# Side-chain replacements in a minibinder against a bacterial DNA repair methyltransferase

The starting design was a 63-residue minibinder whose two helices lay against an arginine-rich patch of bacterial methylated-DNA--protein-cysteine methyltransferase. All structures and binding outcomes described here were predicted by a model, not measured.

Target sequence: MIVYECYTTELGEVAIAACEEGSEGDSKGIVALQFFDMERPLRVGSGWQRGASELTDRAADQLREFIAGQRQSFDLPLTPKGTEFQRRVWEALLKIPFGETRSYSEQARSLGQPRAIRAVARANGANPIAVVIPCHRVIGANGSLTGYAGGLPLKARLLTLEGAHFIAQGTLL

Starting binder sequence: SEKELDEFYEALIDLYYARLDDLAAEFRQAKSSGDYAKAEAVMEEYQKVEDELNEVEEAYYSR

Folding the sequences together gives this model.
Amino acid sequence: MIVYECYTTELGEVAIAACEEGSEGDSKGIVALQFFDMERPLRVGSGWQRGASELTDRAADQLREFIAGQRQSFDLPLTPKGTEFQRRVWEALLKIPFGETRSYSEQARSLGQPRAIRAVARANGANPIAVVIPCHRVIGANGSLTGYAGGLPLKARLLTLEGAHFIAQGTLL
Amino acid sequence: SEKELDEFYEALIDLYYARLDDLAAEFRQAKSSGDYAKAEAVMEEYQKVEDELNEVEEAYYSR
Repeated sequence: MIVYECYTTELGEVAIAACEEGSEGDSKGIVALQFFDMERPLRVGSGWQRGASELTDRAADQLREFIAGQRQSFDLPLTPKGTEFQRRVWEALLKIPFGETRSYSEQARSLGQPRAIRAVARANGANPIAVVIPCHRVIGANGSLTGYAGGLPLKARLLTLEGAHFIAQGTLL
Repeated sequence: SEKELDEFYEALIDLYYARLDDLAAEFRQAKSSGDYAKAEAVMEEYQKVEDELNEVEEAYYSR
């Protein structure tokens, strides 16, 4: 059974979903973390029930600590749902250190699939667990942000928080 | 051969991306013209094509 709860953070409203241990073959862990607002409304999965759990509260606490600059990594069990390729992409994202970035082509090469740049970019956009799976750390080869499921302003705020280098739209103009 | 198989997959994937691009343009045109029923139908087709592309890419990049 998947439960979700909504939390307020300094970066905005978030919904965090966790799977508690169940008999249907679901692994215990965080399955989603999504920022939402009027432009990006909350998307609740089929069969999710509203309610906090130890896992959703722990993820919210760690997210708030991360936003406050008090932690740089997460200690959470993660069970994102996706194809095997998507999960490989997300596992590779977890290896990008705090404050660092990679290009989409570097990400594709690290997976042994240098031609899969478009597929990697789409998998990054399908990341269900924002921030904790750090798809915001992948940017254009020229340093441009290009895209982010939570919007470019949020991506820029996360990279700025981390002290990472990137090119912001409208710098000088 | 493996080379021929790679060329087949790459051509197929390129066709899927071209189709997604066309659907995205149709969606923007339908939205801008206020045809929200068409925009919804186009978005539904886009999702179906994307699901198929995910399966093709899974088969190709996981072997």

From binder helix 1, E10 and D14 formed salt bridges with target R115 and R118, respectively, while Y17 rested against target R118 and R122. From helix 2, E50, L53, N54 and E57 surrounded target R122. Further along the binder, E58 met target E84 and F85, Y60 reached target R115, and Y61 nestled among target F85, Q113, A116 and A119.

## The arginine patch and its surroundings

The first candidate, D6→S, replaced a helix 1 aspartate that grazed target R115. Predicted stability was essentially unchanged, and the starting design stayed. The serine made no lasting contact and binder Y60 lost its hydrogen bond to R115, suggesting that neither interaction mattered much.

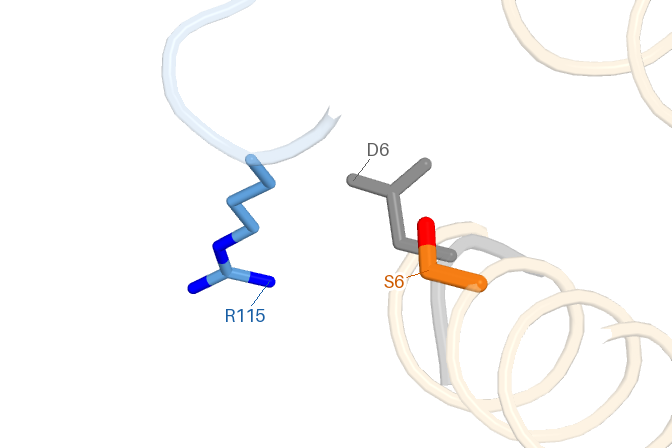
D6→S beside target R115, with the old side chain in gray, the new one in orange and target residues in blue. Only one of the repeated predictions is pictured each time, with dashes for its possible hydrogen bonds; the text goes by what most predictions agree on, which may be fewer bonds.

E50→H + E58→A changed two binder glutamates: E50 paired with target R122, while E58 lay against the like-charged target E84 and hydrogen-bonded to the backbone of F85. The result was a predicted loss. The binder could not be placed reliably. Losing the salt bridge was a plausible cause, though neither replacement was tested alone.

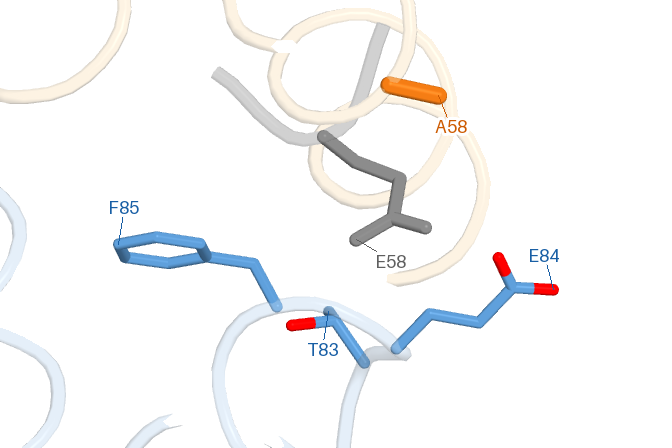
E58→A with target T83, E84 and F85.

A41→K altered a helix 2 position with no persistent target contact. It came out neutral in the prediction and was not kept. The lysine also found no partner; elsewhere, binder E58 gained a hydrogen bond to target T83 and binder Y60 lost its bond to target R115.

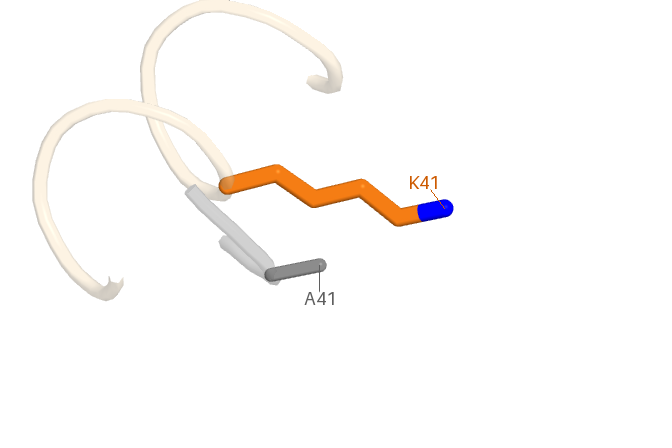
A41→K, with no target residue near enough to draw.

## The end of helix 2

Y60→R exchanged the tyrosine that hydrogen-bonded to target R115. The modelled complex was about as stable as before. The new arginine put positive charge near R115, apparently at little cost, perhaps because both side chains were flexible.

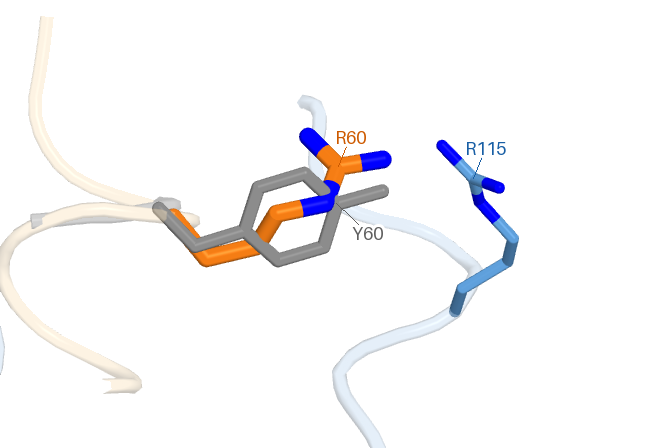
Y60→R beside target R115.

Y60→W + S62→E replaced the same tyrosine along with a serine in the binder's tail that had no steady partner. This candidate was predicted to destabilize the complex, and it gave no dependable binding geometry. Extra bulk at position 60 or a new negative charge near target E84 could have been responsible.

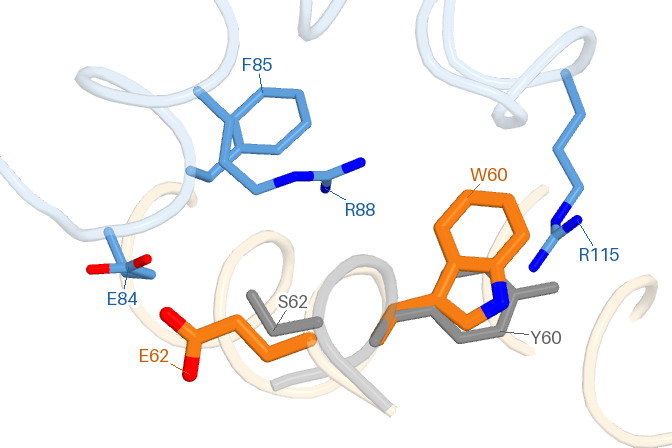
Y60→W + S62→E with target E84, F85, R88 and R115.

E58→A + S62→T, again made on the starting design, removed the glutamate beside target E84 and F85 and changed the unengaged serine. A large predicted gain made it the best design so far. Binder A58 touched target T83, and T62 settled against target E84, F85 and R88. Relief of charge repulsion and the added packing may both have helped, but their shares could not be separated.

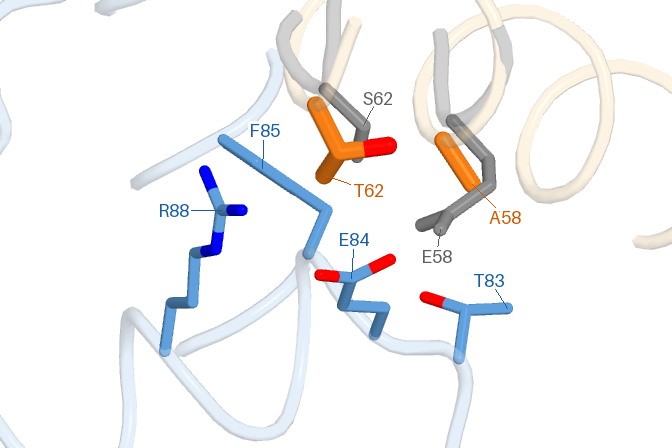
E58→A + S62→T with target T83, E84, F85 and R88.

On that background, Y60→A trimmed a tyrosine that now only brushed target R115. The replacement was predicted to stabilize the complex and was carried forward. Alanine's contact with R115 was equally marginal, while binder D6 gained a salt bridge to it. Removing the ring may have given R115 room to settle, although the contacts did not establish a cause.

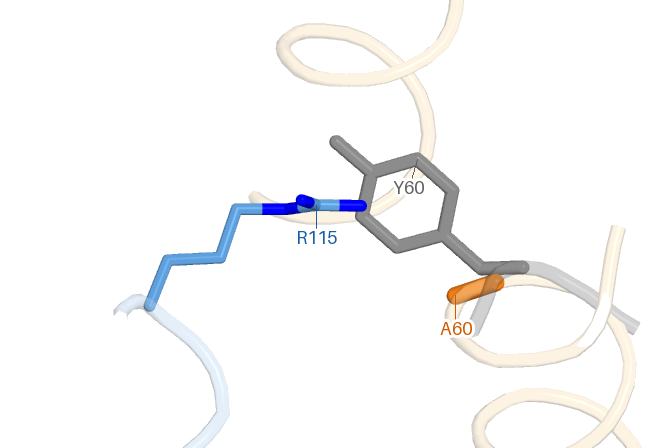
Y60→A beside target R115.

## Helix 1 and the tail

K31→L replaced a helix 1 lysine that had no regular contact with the target. A large predicted loss followed, so lysine stayed. Leucine did not engage the target either, leaving the result unexplained by contacts; an effect on the binder's own fold was one possibility.

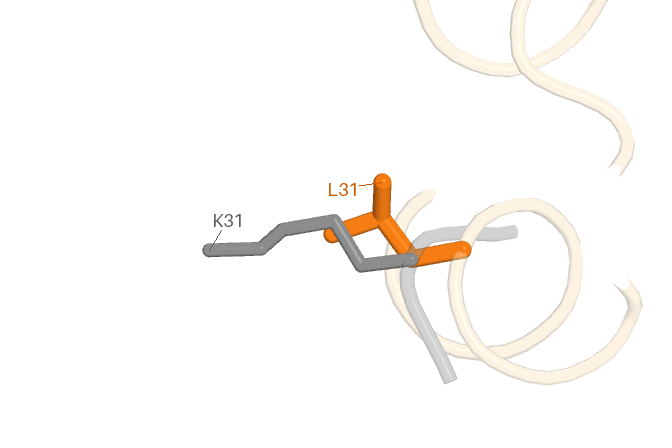
K31→L, with no target residue within drawing range.

D6→N + R63→P changed the aspartate paired with target R115 and the binder's terminal arginine, whose positive charge lay near that same residue. Predicted stability held level, and the pair was not adopted. Binder N6 lay against R115 and hydrogen-bonded to it, while P63 met target R88 and T62 lost its packing with target F85 and R88. These changes may have offset one another.

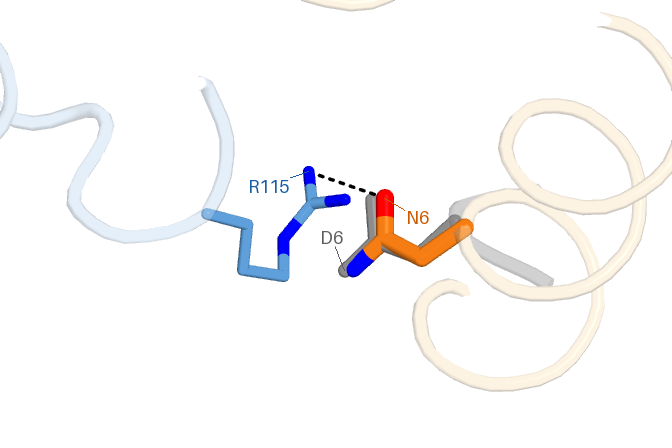
D6→N beside target R115.

## Around target F85 and across the arginines

A58→D replaced the alanine resting on target T83. It brought a predicted gain and became the best design so far. The aspartate packed against target T83 and F85 and hydrogen-bonded to the backbone of E84 and F85. Backbone NH groups at the start of a helix often welcome a carboxylate, and this short side chain probably fitted them well enough to outweigh repulsion from E84.

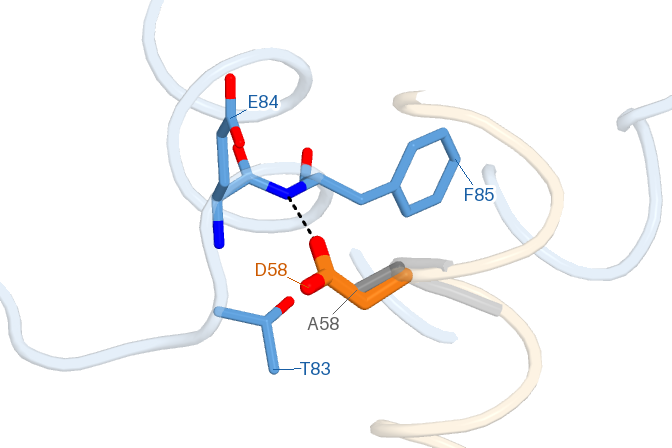
A58→D with target T83, E84 and F85.

In D6→N + S33→N, the old aspartate had both packed and formed a salt bridge with target R115, whereas the serine had no stable contact. The prediction showed no appreciable change, and neither was retained. Binder N6 kept the packing and N33 remained unengaged, suggesting that the charge at position 6 was dispensable.

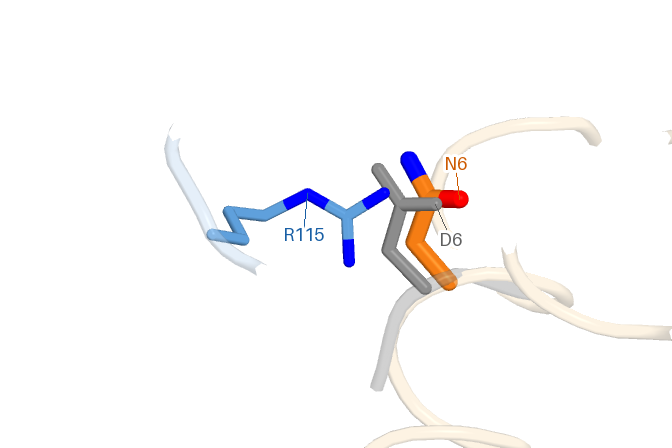
D6→N with target R115.

L53→M + T62→Y changed the leucine against target R122 and the threonine against target E84, F85 and R88. The pair was predicted to destabilize the complex severely. No trustworthy pose emerged. Tyrosine may have been too large for the threonine's site, or methionine may have supported R122 less well.

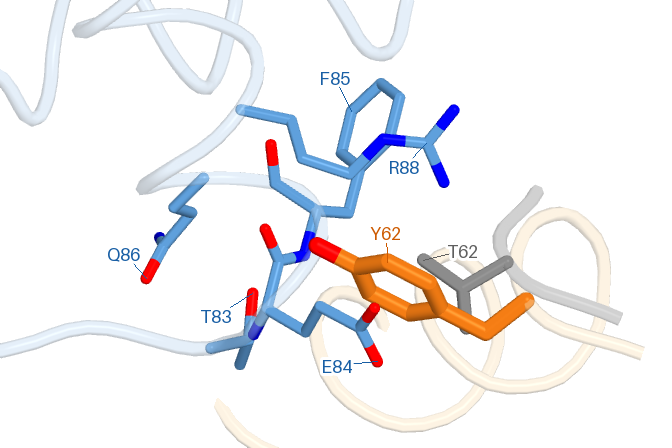
T62→Y laid onto the earlier design's pose, with target T83, E84, F85, Q86 and R88.

D58→T replaced the aspartate that touched target T83 and bonded to the backbone of E84 and F85. This was a predicted loss. Threonine made only a hydrogen bond to T83, implying that the backbone bonds and packing had been worth more than relief from E84's charge.

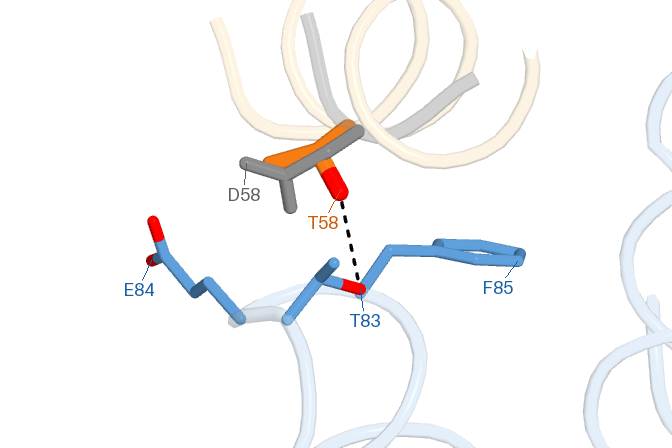
D58→T with target T83, E84 and F85.

Y17→R + E57→I altered both helices. Binder Y17 had lain against target R118 and R122, while E57 had touched target A119 and paired with R122. The predicted loss was large, and the binder's placement became uncertain. Adding positive charge among arginines while removing an aromatic surface and a salt bridge was a likely cause, though neither replacement could be singled out.

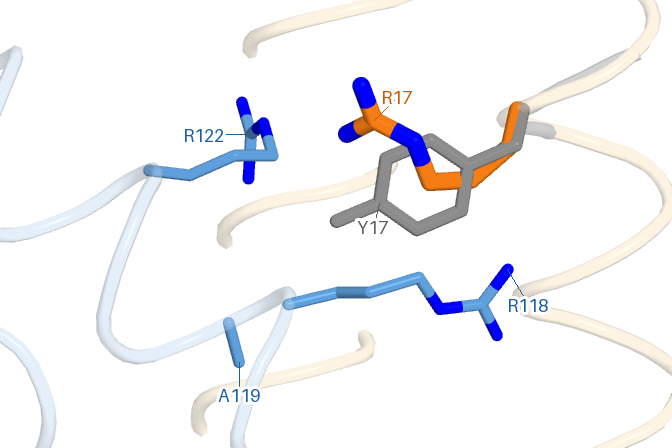
Y17→R laid onto the earlier design's pose, with target R118, A119 and R122.

E10→R + D58→E reversed the charge of a residue that by then only skimmed target R115, and lengthened the aspartate bonded to the backbone of target E84 and F85. The candidate was predicted to destabilize the complex strongly. Binder E58 kept those backbone bonds, but R10 sat near the like-charged R115, and the salt bridges from binder D6 and D14 to target R115 and R118 disappeared. New polar contacts from binder Y17, D21 and Y61 to target A119, R118 and R88, respectively, evidently did not compensate. Disrupted charge pairing along helix 1 seemed plausible, although the longer acid may also have contributed.

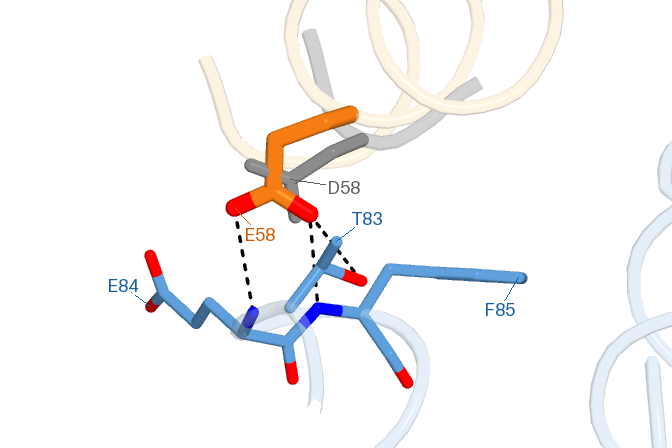
D58→E with target T83, E84 and F85.

E55→S shortened a helix 2 glutamate in glancing contact with target T83. Predicted stability hardly moved, and the replacement was left out. Serine lost that contact, which had apparently contributed little.

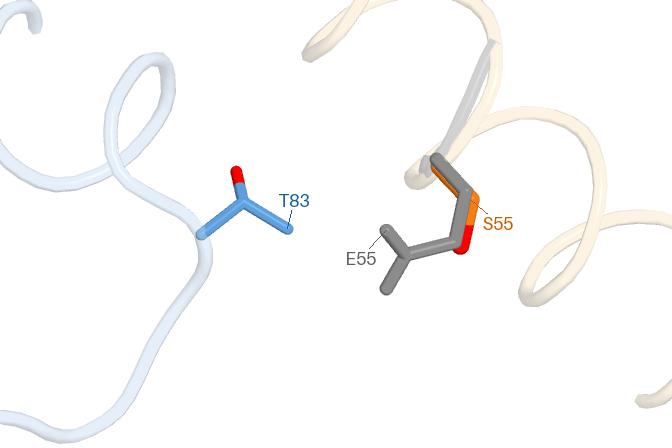
E55→S beside target T83.

## The whole interface

The best design overall carried E58→D + Y60→A + S62→T relative to the start, a large predicted gain with a confidently modelled interface.

Final binder sequence: SEKELDEFYEALIDLYYARLDDLAAEFRQAKSSGDYAKAEAVMEEYQKVEDELNEVEDAAYTR

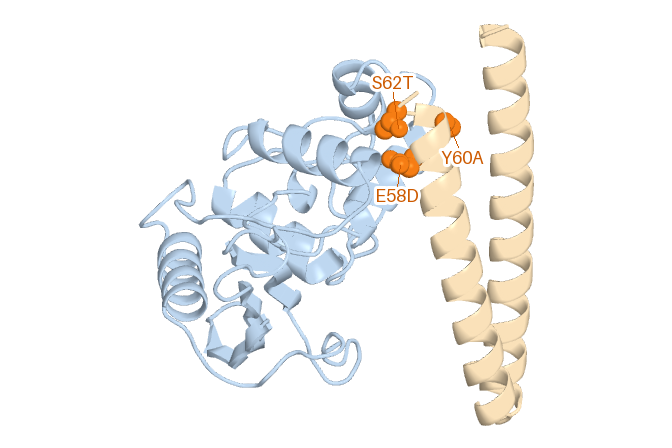
The final complex, with the target in pale blue, the binder in pale orange and side chains that differ from the start as orange spheres.

The predictions favored a binder that met the target's arginines with acids and packing surfaces: D14 for target R118, E50 and E57 for target R122, and Y17, L53 and the hydrogen-bonding N54 alongside. Binder Y61 supplied an aromatic ring among target F85, A116 and A119. Support for these positions came from modelled contacts and, for some, paired replacements, so their individual weights remained unknown.

Near the binder's C terminus, the predictions favored aspartate at 58 to meet the backbone of target E84 and F85, a small side chain at 60, and a compact threonine at 62. Positions 6, 33, 41 and 55 tolerated the replacements tried. The predictions disfavored leucine at 31 and threonine at 58 and, on the weaker evidence of pairs, positive charge at 10 or 17, removal of the acids facing target R122, and a bulky or acidic residue at 62.